# Fitting a nanobody to an anti-sigma factor antagonist

How do you cover exposed hydrophobic helices while accommodating the charged and polar groups around them? That is the problem this site on an anti-sigma factor antagonist from Cyanophyceae poses for a nanobody. All structures and binding outcomes here are computed, and none has been tested experimentally.

Target sequence: MITYRKGNSVLIQPKGHLDLEGGMTLKHKLTEVICDRHDLCIVDLTEVEFIDSAGLTALIYGLNLALENGCRLTLHNPHPSVKLVFEITQLDQVFEIVESTQLEQDFSAMPELIFTAVPLVSAA

Starting nanobody: QVQLVESGGGLVQPGGSLRLSCAASGFTFSDYVMGWYRQAPGKQRELVARFGNESRIYYADSVKGRFTISGDNAKNTVYLQMNSLKPEDTAVYYCNAQRYVIDIDDYAKRYWGQGTQVTVSS

This is the structural model for those sequences.
Amino acid sequence: MITYRKGNSVLIQPKGHLDLEGGMTLKHKLTEVICDRHDLCIVDLTEVEFIDSAGLTALIYGLNLALENGCRLTLHNPHPSVKLVFEITQLDQVFEIVESTQLEQDFSAMPELIFTAVPLVSAA
Amino acid sequence: QVQLVESGGGLVQPGGSLRLSCAASGFTFSDYVMGWYRQAPGKQRELVARFGNESRIYYADSVKGRFTISGDNAKNTVYLQMNSLKPEDTAVYYCNAQRYVIDIDDYAKRYWGQGTQVTVSS
Repeated sequence: MITYRKGNSVLIQPKGHLDLEGGMTLKHKLTEVICDRHDLCIVDLTEVEFIDSAGLTALIYGLNLALENGCRLTLHNPHPSVKLVFEITQLDQVFEIVESTQLEQDFSAMPELIFTAVPLVSAA
Repeated sequence: QVQLVESGGGLVQPGGSLRLSCAASGFTFSDYVMGWYRQAPGKQRELVARFGNESRIYYADSVKGRFTISGDNAKNTVYLQMNSLKPEDTAVYYCNAQRYVIDIDDYAKRYWGQGTQVTVSS
């Protein structure tokens, strides 16, 4: 799972299956990012081939946490099979789902994908 | 039944101000997270401002310092004060209400108003 950071925005790129294990990994990353006071959290689903109830639960957890913390959560480019799961569960009416061929251009403020470690310096 | 009705849009010159209102009915504010989105022609709808818990408020970077979201629980109304307006702010503005999702089977939905047009032009 790859994470990119630019300013107060974070891009998370899960890969493969959002099942019990993949969902837990995503849930922990979403918790870290959203509680670290980012304004925008992007989950890029381009490389996600499969999602089950455990994966959905992780995304719902992230959504609720984002709502509470004044963070925007967006889901990008779900595969048709994943999109169908969102439609059947009516979660497509809950999540902000974005279809894009060029993720960084959609946000214009992310001119490149710069991999950055978790912020090392805070003005505490 | 949730209903959201926006008002306060119009034509304004660059640098001007507008105040949008969203009258809500059919729900209790404490059950929903209220916010404002906008959609410019040919673009996707984007979140502009949304309440969080306590004093946590989301603002899009493009509007920080210029726009202020506020609410009046007695009137079931949410406001968007828009100052220092720019041509780039031209869009249809939508009020939004969203519930926390309890589980996968939850019927929770996002609710939208009909939109109010804001045009910033000389």

Numbering is sequential along each chain, with no antibody scheme. Initially, CDR3 lies across target I60, L67 and V94, while CDR2 reaches target E68 and the loops around D39 and G70. Each mutant is made from, and compared with, the best nanobody so far, called the template. Its mutations carry forward only if it becomes the new template.

## The helix face and its neighboring loops

The first mutant changes N to A at position 53 and V to P at position 101, and predicted affinity increases. In CDR2, A53 trades hydrogen bonds with target E68 for a backbone bond with L67. In CDR3, P101 gives up valine's packing on target I60 and V94, while neighboring I102 settles against target I60 and L63. Proline may help by reshaping the loop, although neither mutation is tested alone. This becomes the template.

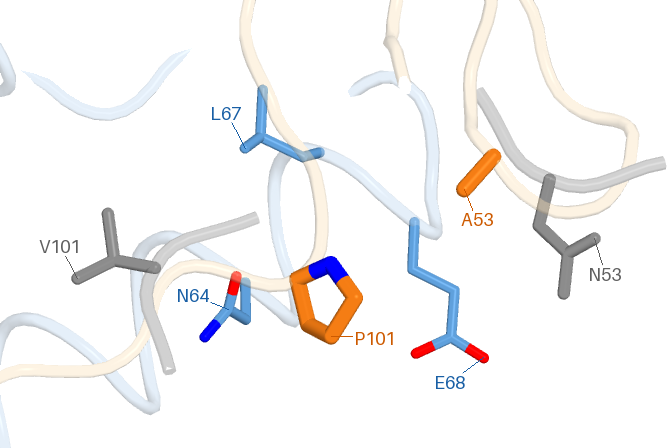
V to P at 101 and N to A at 53 near target N64, L67 and E68, with the old binder overlaid on the new pose (old side chains gray, new orange, target blue). Only one of the repeated predictions is pictured each time, with dashes for its possible hydrogen bonds; the text follows the consensus of the predictions, so the two can differ.

Changing E to D at position 54 and Y to W at position 58 leaves predicted affinity about the same, so the template stays. The shorter D54 withdraws from target E68, losing both contact and a likely repulsion. W58 still rests against target D39 and R72, suggesting that another aromatic ring can serve here.

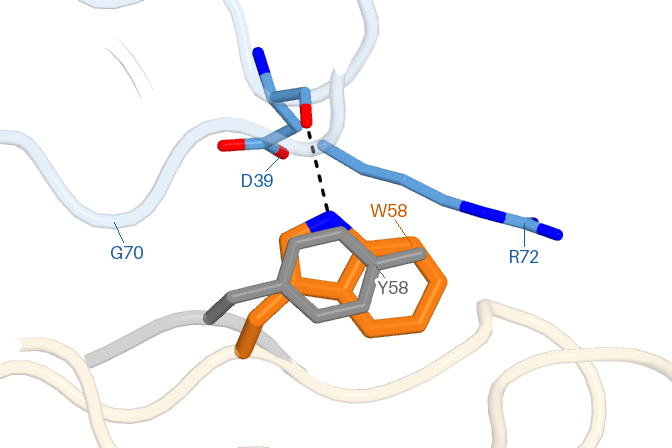
Y to W at 58, with target D39, G70 and R72.

With F to W at position 51, Y to R at position 58 and I to R at position 102, the nanobody is far less likely to bind, by the model. No reliable complex emerges. F51 only grazes the target in the template, but I102 sits among target I60, L63, L67 and V94, where burying a charge would probably be costly.

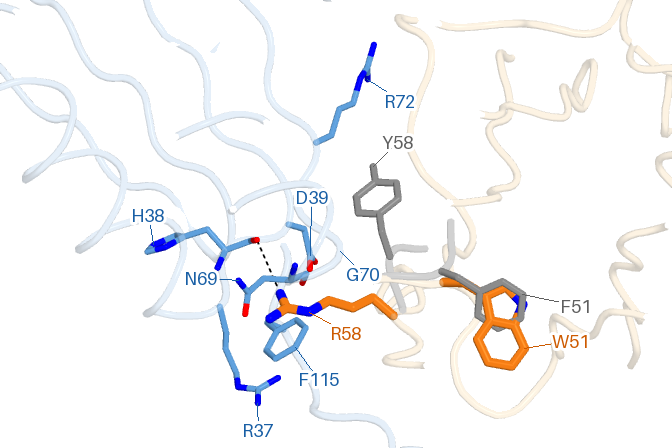
Y to R at 58 and F to W at 51, with target residues including D39, G70 and R72.

Combining V to T at position 33, I to G at position 102 and I to V at position 104 sharply decreases predicted affinity and leaves the placement uncertain. All three original side chains touch hydrophobic target residues: V33 in CDR1 meets L67, I102 the patch around L63, and I104 both L56 and I60. Lost nonpolar packing is a plausible cause.

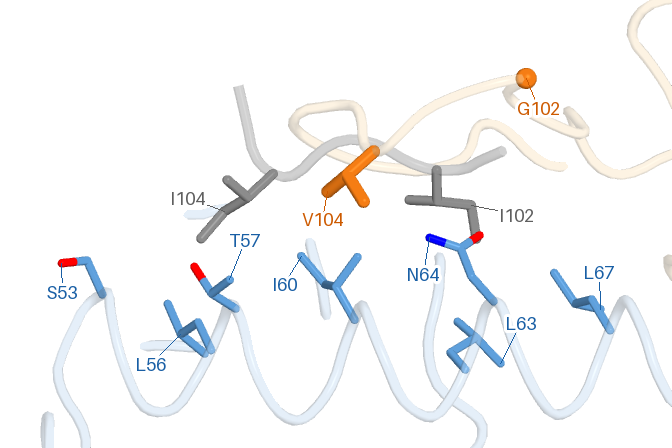
I to G at 102 and I to V at 104, overlaid on the template's pose near target L56, I60 and L63.

Next come R to H at position 56, Y to Q at position 58 and Q to R at position 98. Predicted affinity falls steeply, with no dependable pose. The template's R56 forms a salt bridge with target D39, and its Y58 covers the adjacent surface, so these mutations may undermine CDR2's hold. Binder Q98 has only light contacts to lose.

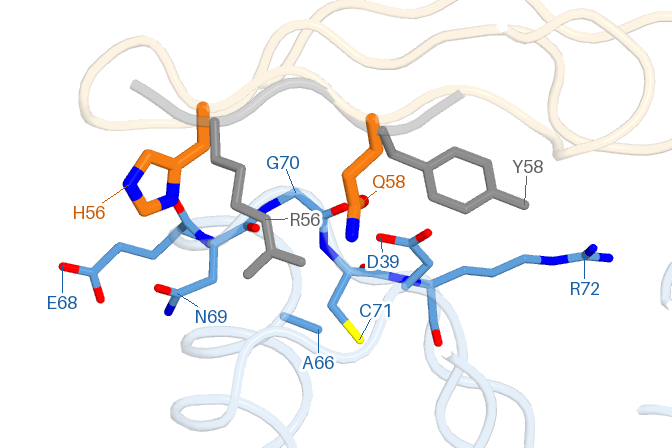
R to H at 56 and Y to Q at 58, overlaid on the template's pose near target D39, N69 and R72.

## CDR3 along target Q93 and V94

Mutating R to P at position 99 and K to R at position 109 increases predicted affinity. P99 only brushes target L67, but it replaces a residue with no steady contact and may stiffen the loop. R109 lies more fully against target Q93 than lysine does. Binder Y100 also gains a hydrogen bond to target E68, and binder R110 packs against V94. Both mutations enter the template.

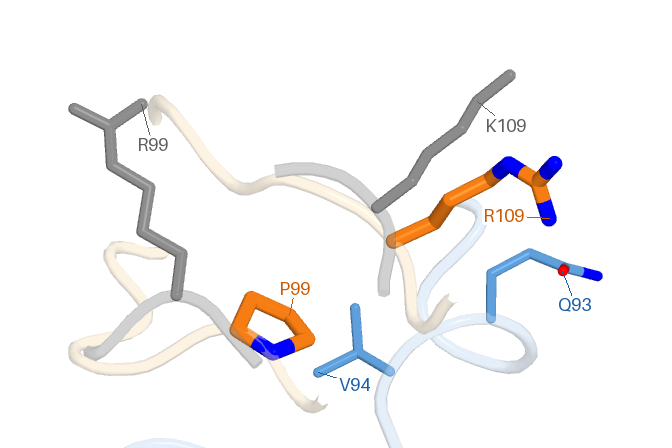
K to R at 109 and R to P at 99, with target Q93 and V94.

A mutant with Y to N at position 107 and R to D at position 110 is less likely to bind, by the model. N107 loses the ring's packing on target L91 and V94 and its hydrogen bond to T89. The short D110 loses hydrogen bonds to the target backbone at Q93 and F95.

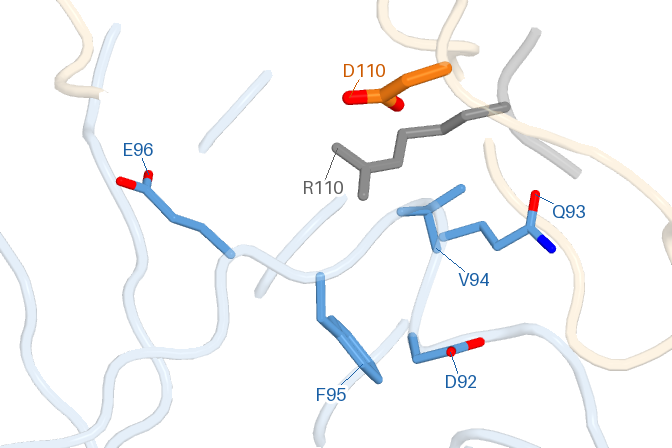
R to D at 110, beside target D92 through E96.

## CDR2 and CDR3 on either side of target L67

Changing R to F at position 56, P to I at position 101 and I to G at position 102 greatly decreases predicted affinity. There is no trustworthy pose to inspect, but phenylalanine cannot keep the salt bridge to target D39, and glycine has no side chain to cover target I60, L63 and V94.

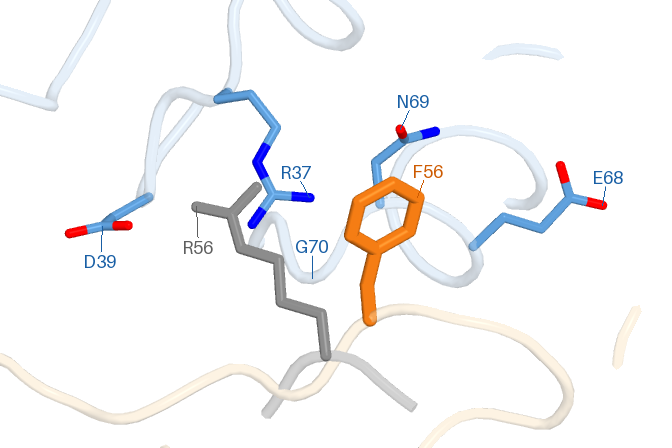
R to F at 56, with target R37, D39 and N69.

After R to E at position 50, G to P at position 52 and R to Q at position 109, the model finds binding much less likely and settles on no clear arrangement. In the template, R50 and G52 both lie by target L67. Reversing a charge and constraining a flexible backbone there could disrupt CDR2.

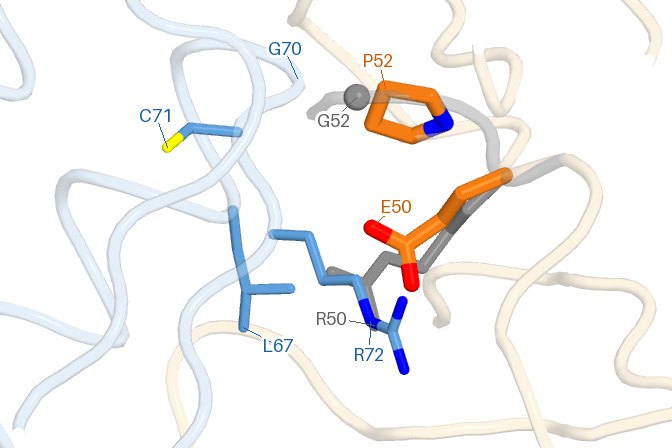
R to E at 50 and G to P at 52, overlaid on the template's pose near target L67, G70 and R72.

The next mutant carries R to K at position 50, I to F at position 102 and R to Q at position 109, and predicted affinity drops sharply. K50 contacts target G70 instead of L67, and binder E54 loses its hold on E68. Yet F102 keeps isoleucine's contacts and adds target L91, while Q109 still meets Q93. The contacts do not fully explain so large a loss.

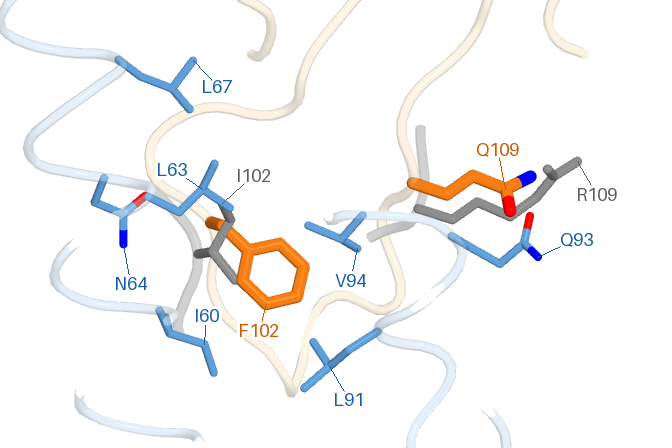
I to F at 102 and R to Q at 109, with target I60, L63, L91, Q93 and V94.

Pairing R to K at position 56 with R to D at position 110 decreases predicted affinity. Lysine keeps the charge but loses the salt bridge to target D39 and the hydrogen bond to R37's backbone. D110 again gives up the bonds to target Q93 and F95.

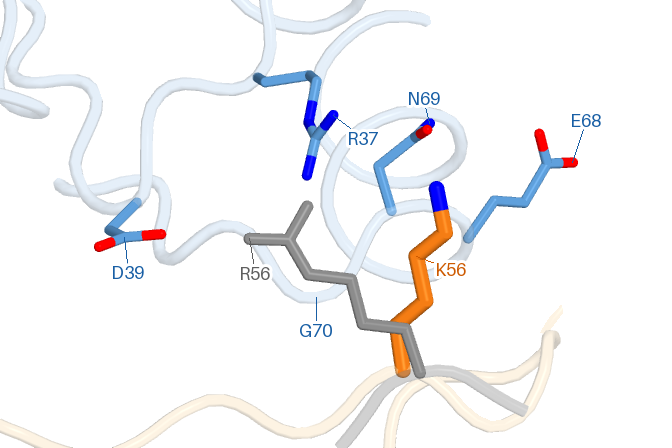
R to K at 56, with target R37, D39 and N69.

Together, R to K at position 56, Y to N at position 107 and R to D at position 110 cause a large decrease in predicted affinity. The pose shifts, with K56 missing target D39 and both CDR3 replacements making only glancing contact. This is worse than either related double mutant, suggesting that the losses accumulate.

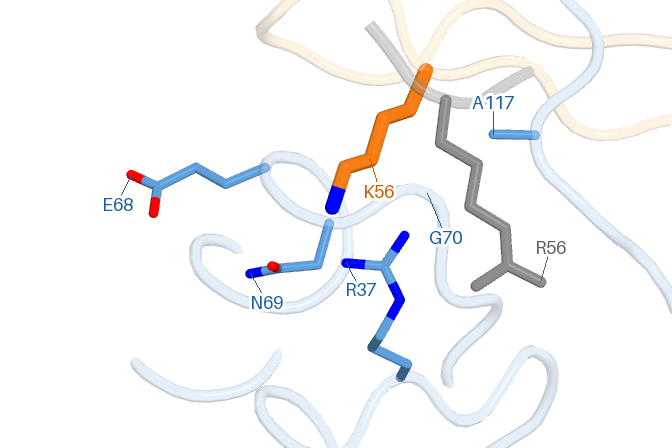
R to K at 56 near target R37, N69 and G70, with the old binder overlaid on the new pose.

## The hydrophobic patch around target V94

With S to G at position 55, I to V at position 102 and A to V at position 108, binding becomes more likely, by the model. V102 preserves the packing on target I60, L63 and V94 and the backbone hydrogen bond to N64. G55 has no steady contact and V108 only faint ones, while binder A53 gains a backbone bond with target E68. The source of the gain is unclear, and all three mutations join the template.

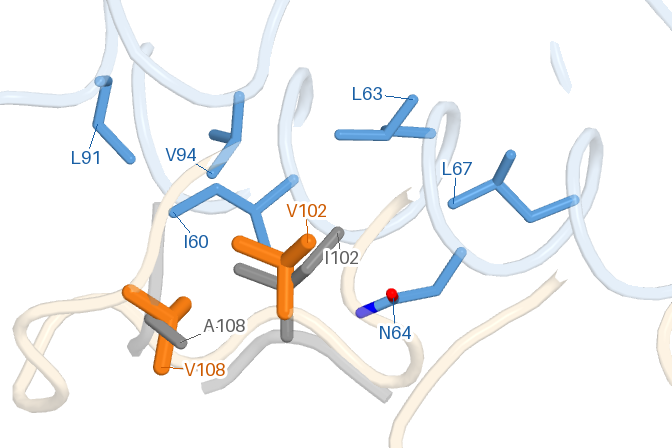
I to V at 102 and A to V at 108, with target I60, L63 and V94.

Changing I to D at position 57, D to S at position 103 and R to M at position 110 raises predicted affinity. M110 loses the bond to target F95 but keeps the backbone pairing with Q93 and lies against V94, a sensible partner for a nonpolar chain. D57 and S103 merely skim the target, while framework Y37 gains a hydrogen bond to target E96. The set becomes the template, with individual contributions unresolved.

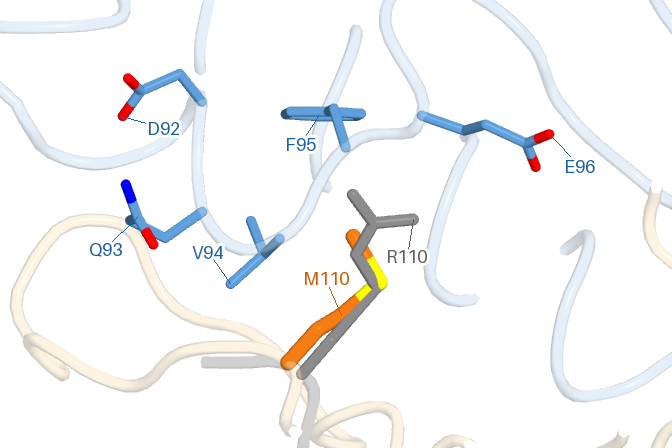
R to M at 110, beside target D92 through E96.

## The polar rim near target D39 and G70

Mutating Y to R at position 58 and P to A at position 99 makes binding far less likely, by the model. R58 gains a salt bridge to target D39, but approaches the positive R37 and loses tyrosine's packing on C71 and R72. A99 loses proline's contact with target V94. The new ion pair apparently cannot offset these changes.

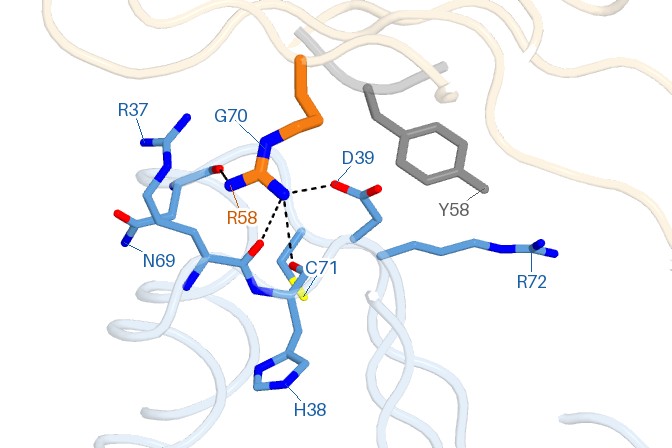
Y to R at 58, with target R37, H38, D39 and R72.

For R to Q at position 56, D to N at position 57 and P to K at position 101, predicted affinity decreases. Q56 replaces a like-charge encounter with target R37 by a hydrogen bond, and K101's backbone bonds to target N64. Both look helpful, but N57 has no steady contact and binder V102 loses target L63, which may matter more.

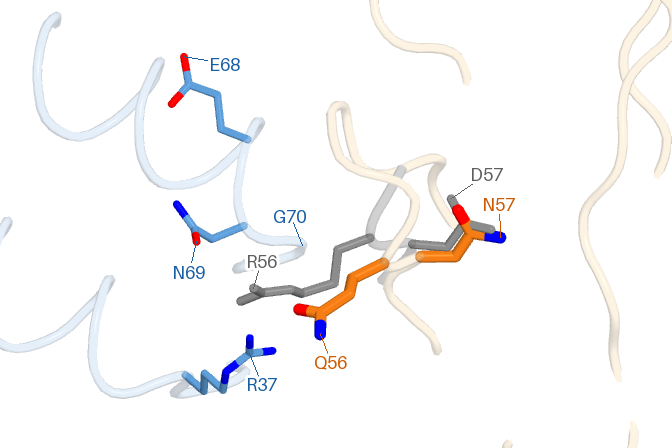
R to Q at 56 and D to N at 57, with target R37, N69 and G70.

A mutant with G to D at position 52 and R to P at position 109 has lower predicted affinity. D52 puts an acid near target E68 while adding only light contacts. P109 loses arginine's hydrogen bond and packing with target Q93. Either could contribute.

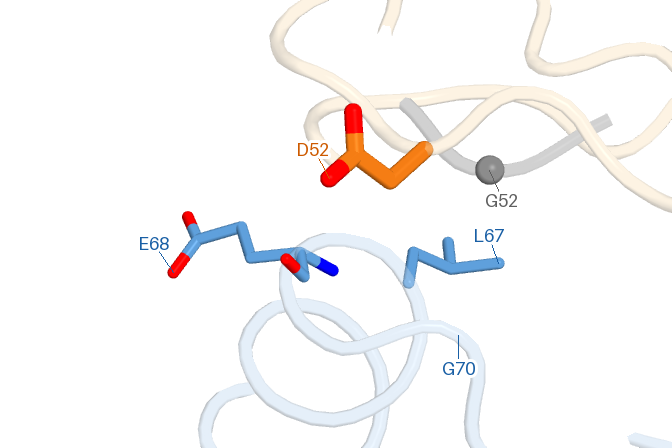
G to D at 52, with target L67, E68 and G70.

Combining Y to R at position 58 with R to L at position 109 strongly decreases predicted affinity. In a shifted pose, R58 touches target G70 and R72 but loses D39 and C71, and L109 lacks the hydrogen bond to target Q93. Framework contacts with target E96 and R72 also disappear.

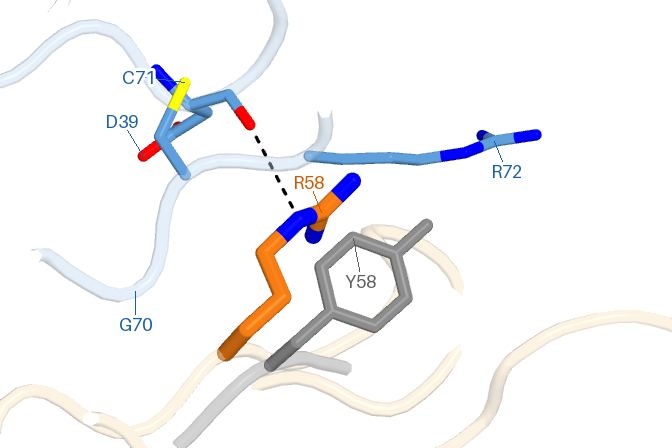
Y to R at 58, with target D39, G70, C71 and R72.

## What this surface asks of a binder

The best design is the template that acquires D57, S103 and M110, on top of A53, G55, P99, P101, V102, V108 and R109. Its predicted affinity is far higher than the starting nanobody's, and its interface is modelled with confidence.

Final sequence: QVQLVESGGGLVQPGGSLRLSCAASGFTFSDYVMGWYRQAPGKQRELVARFGAEGRDYYADSVKGRFTISGDNAKNTVYLQMNSLKPEDTAVYYCNAQPYPVSIDDYVRMYWGQGTQVTVSS

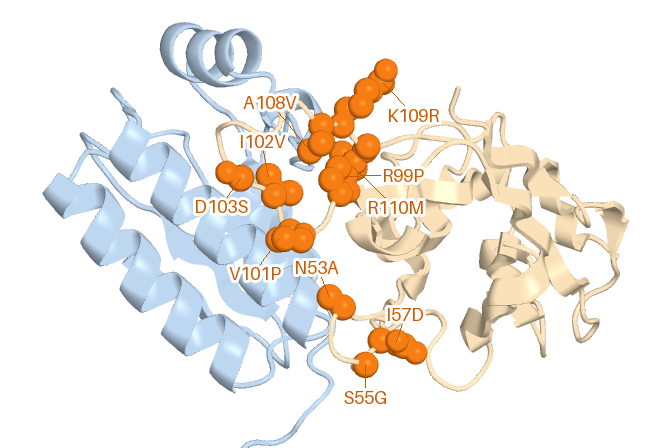
The final complex, with the target pale blue, the binder pale orange and side chains that differ from the start as orange spheres.

Because the mutations come in groups, preferences at single positions are inferences. In CDR3, the predictions favor valine or isoleucine at 102 against target I60, L63 and V94, supported by binder I104 on target L56 and I60 and by prolines at 99 and 101. They favor arginine at 109 against target Q93, and a long side chain at 110, methionine or arginine, with its backbone paired to Q93.

In CDR2, they favor an aromatic at 58 against target D39 and R72, along with arginine at 50 and 56 and glycine at 52. Mutants with glycine, arginine or phenylalanine at 102, aspartate at 110, asparagine at 107, or arginine or glutamine at 58 all have lower predicted affinity. Avoid those, and be wary of gaining a polar contact on the rim at the expense of existing packing.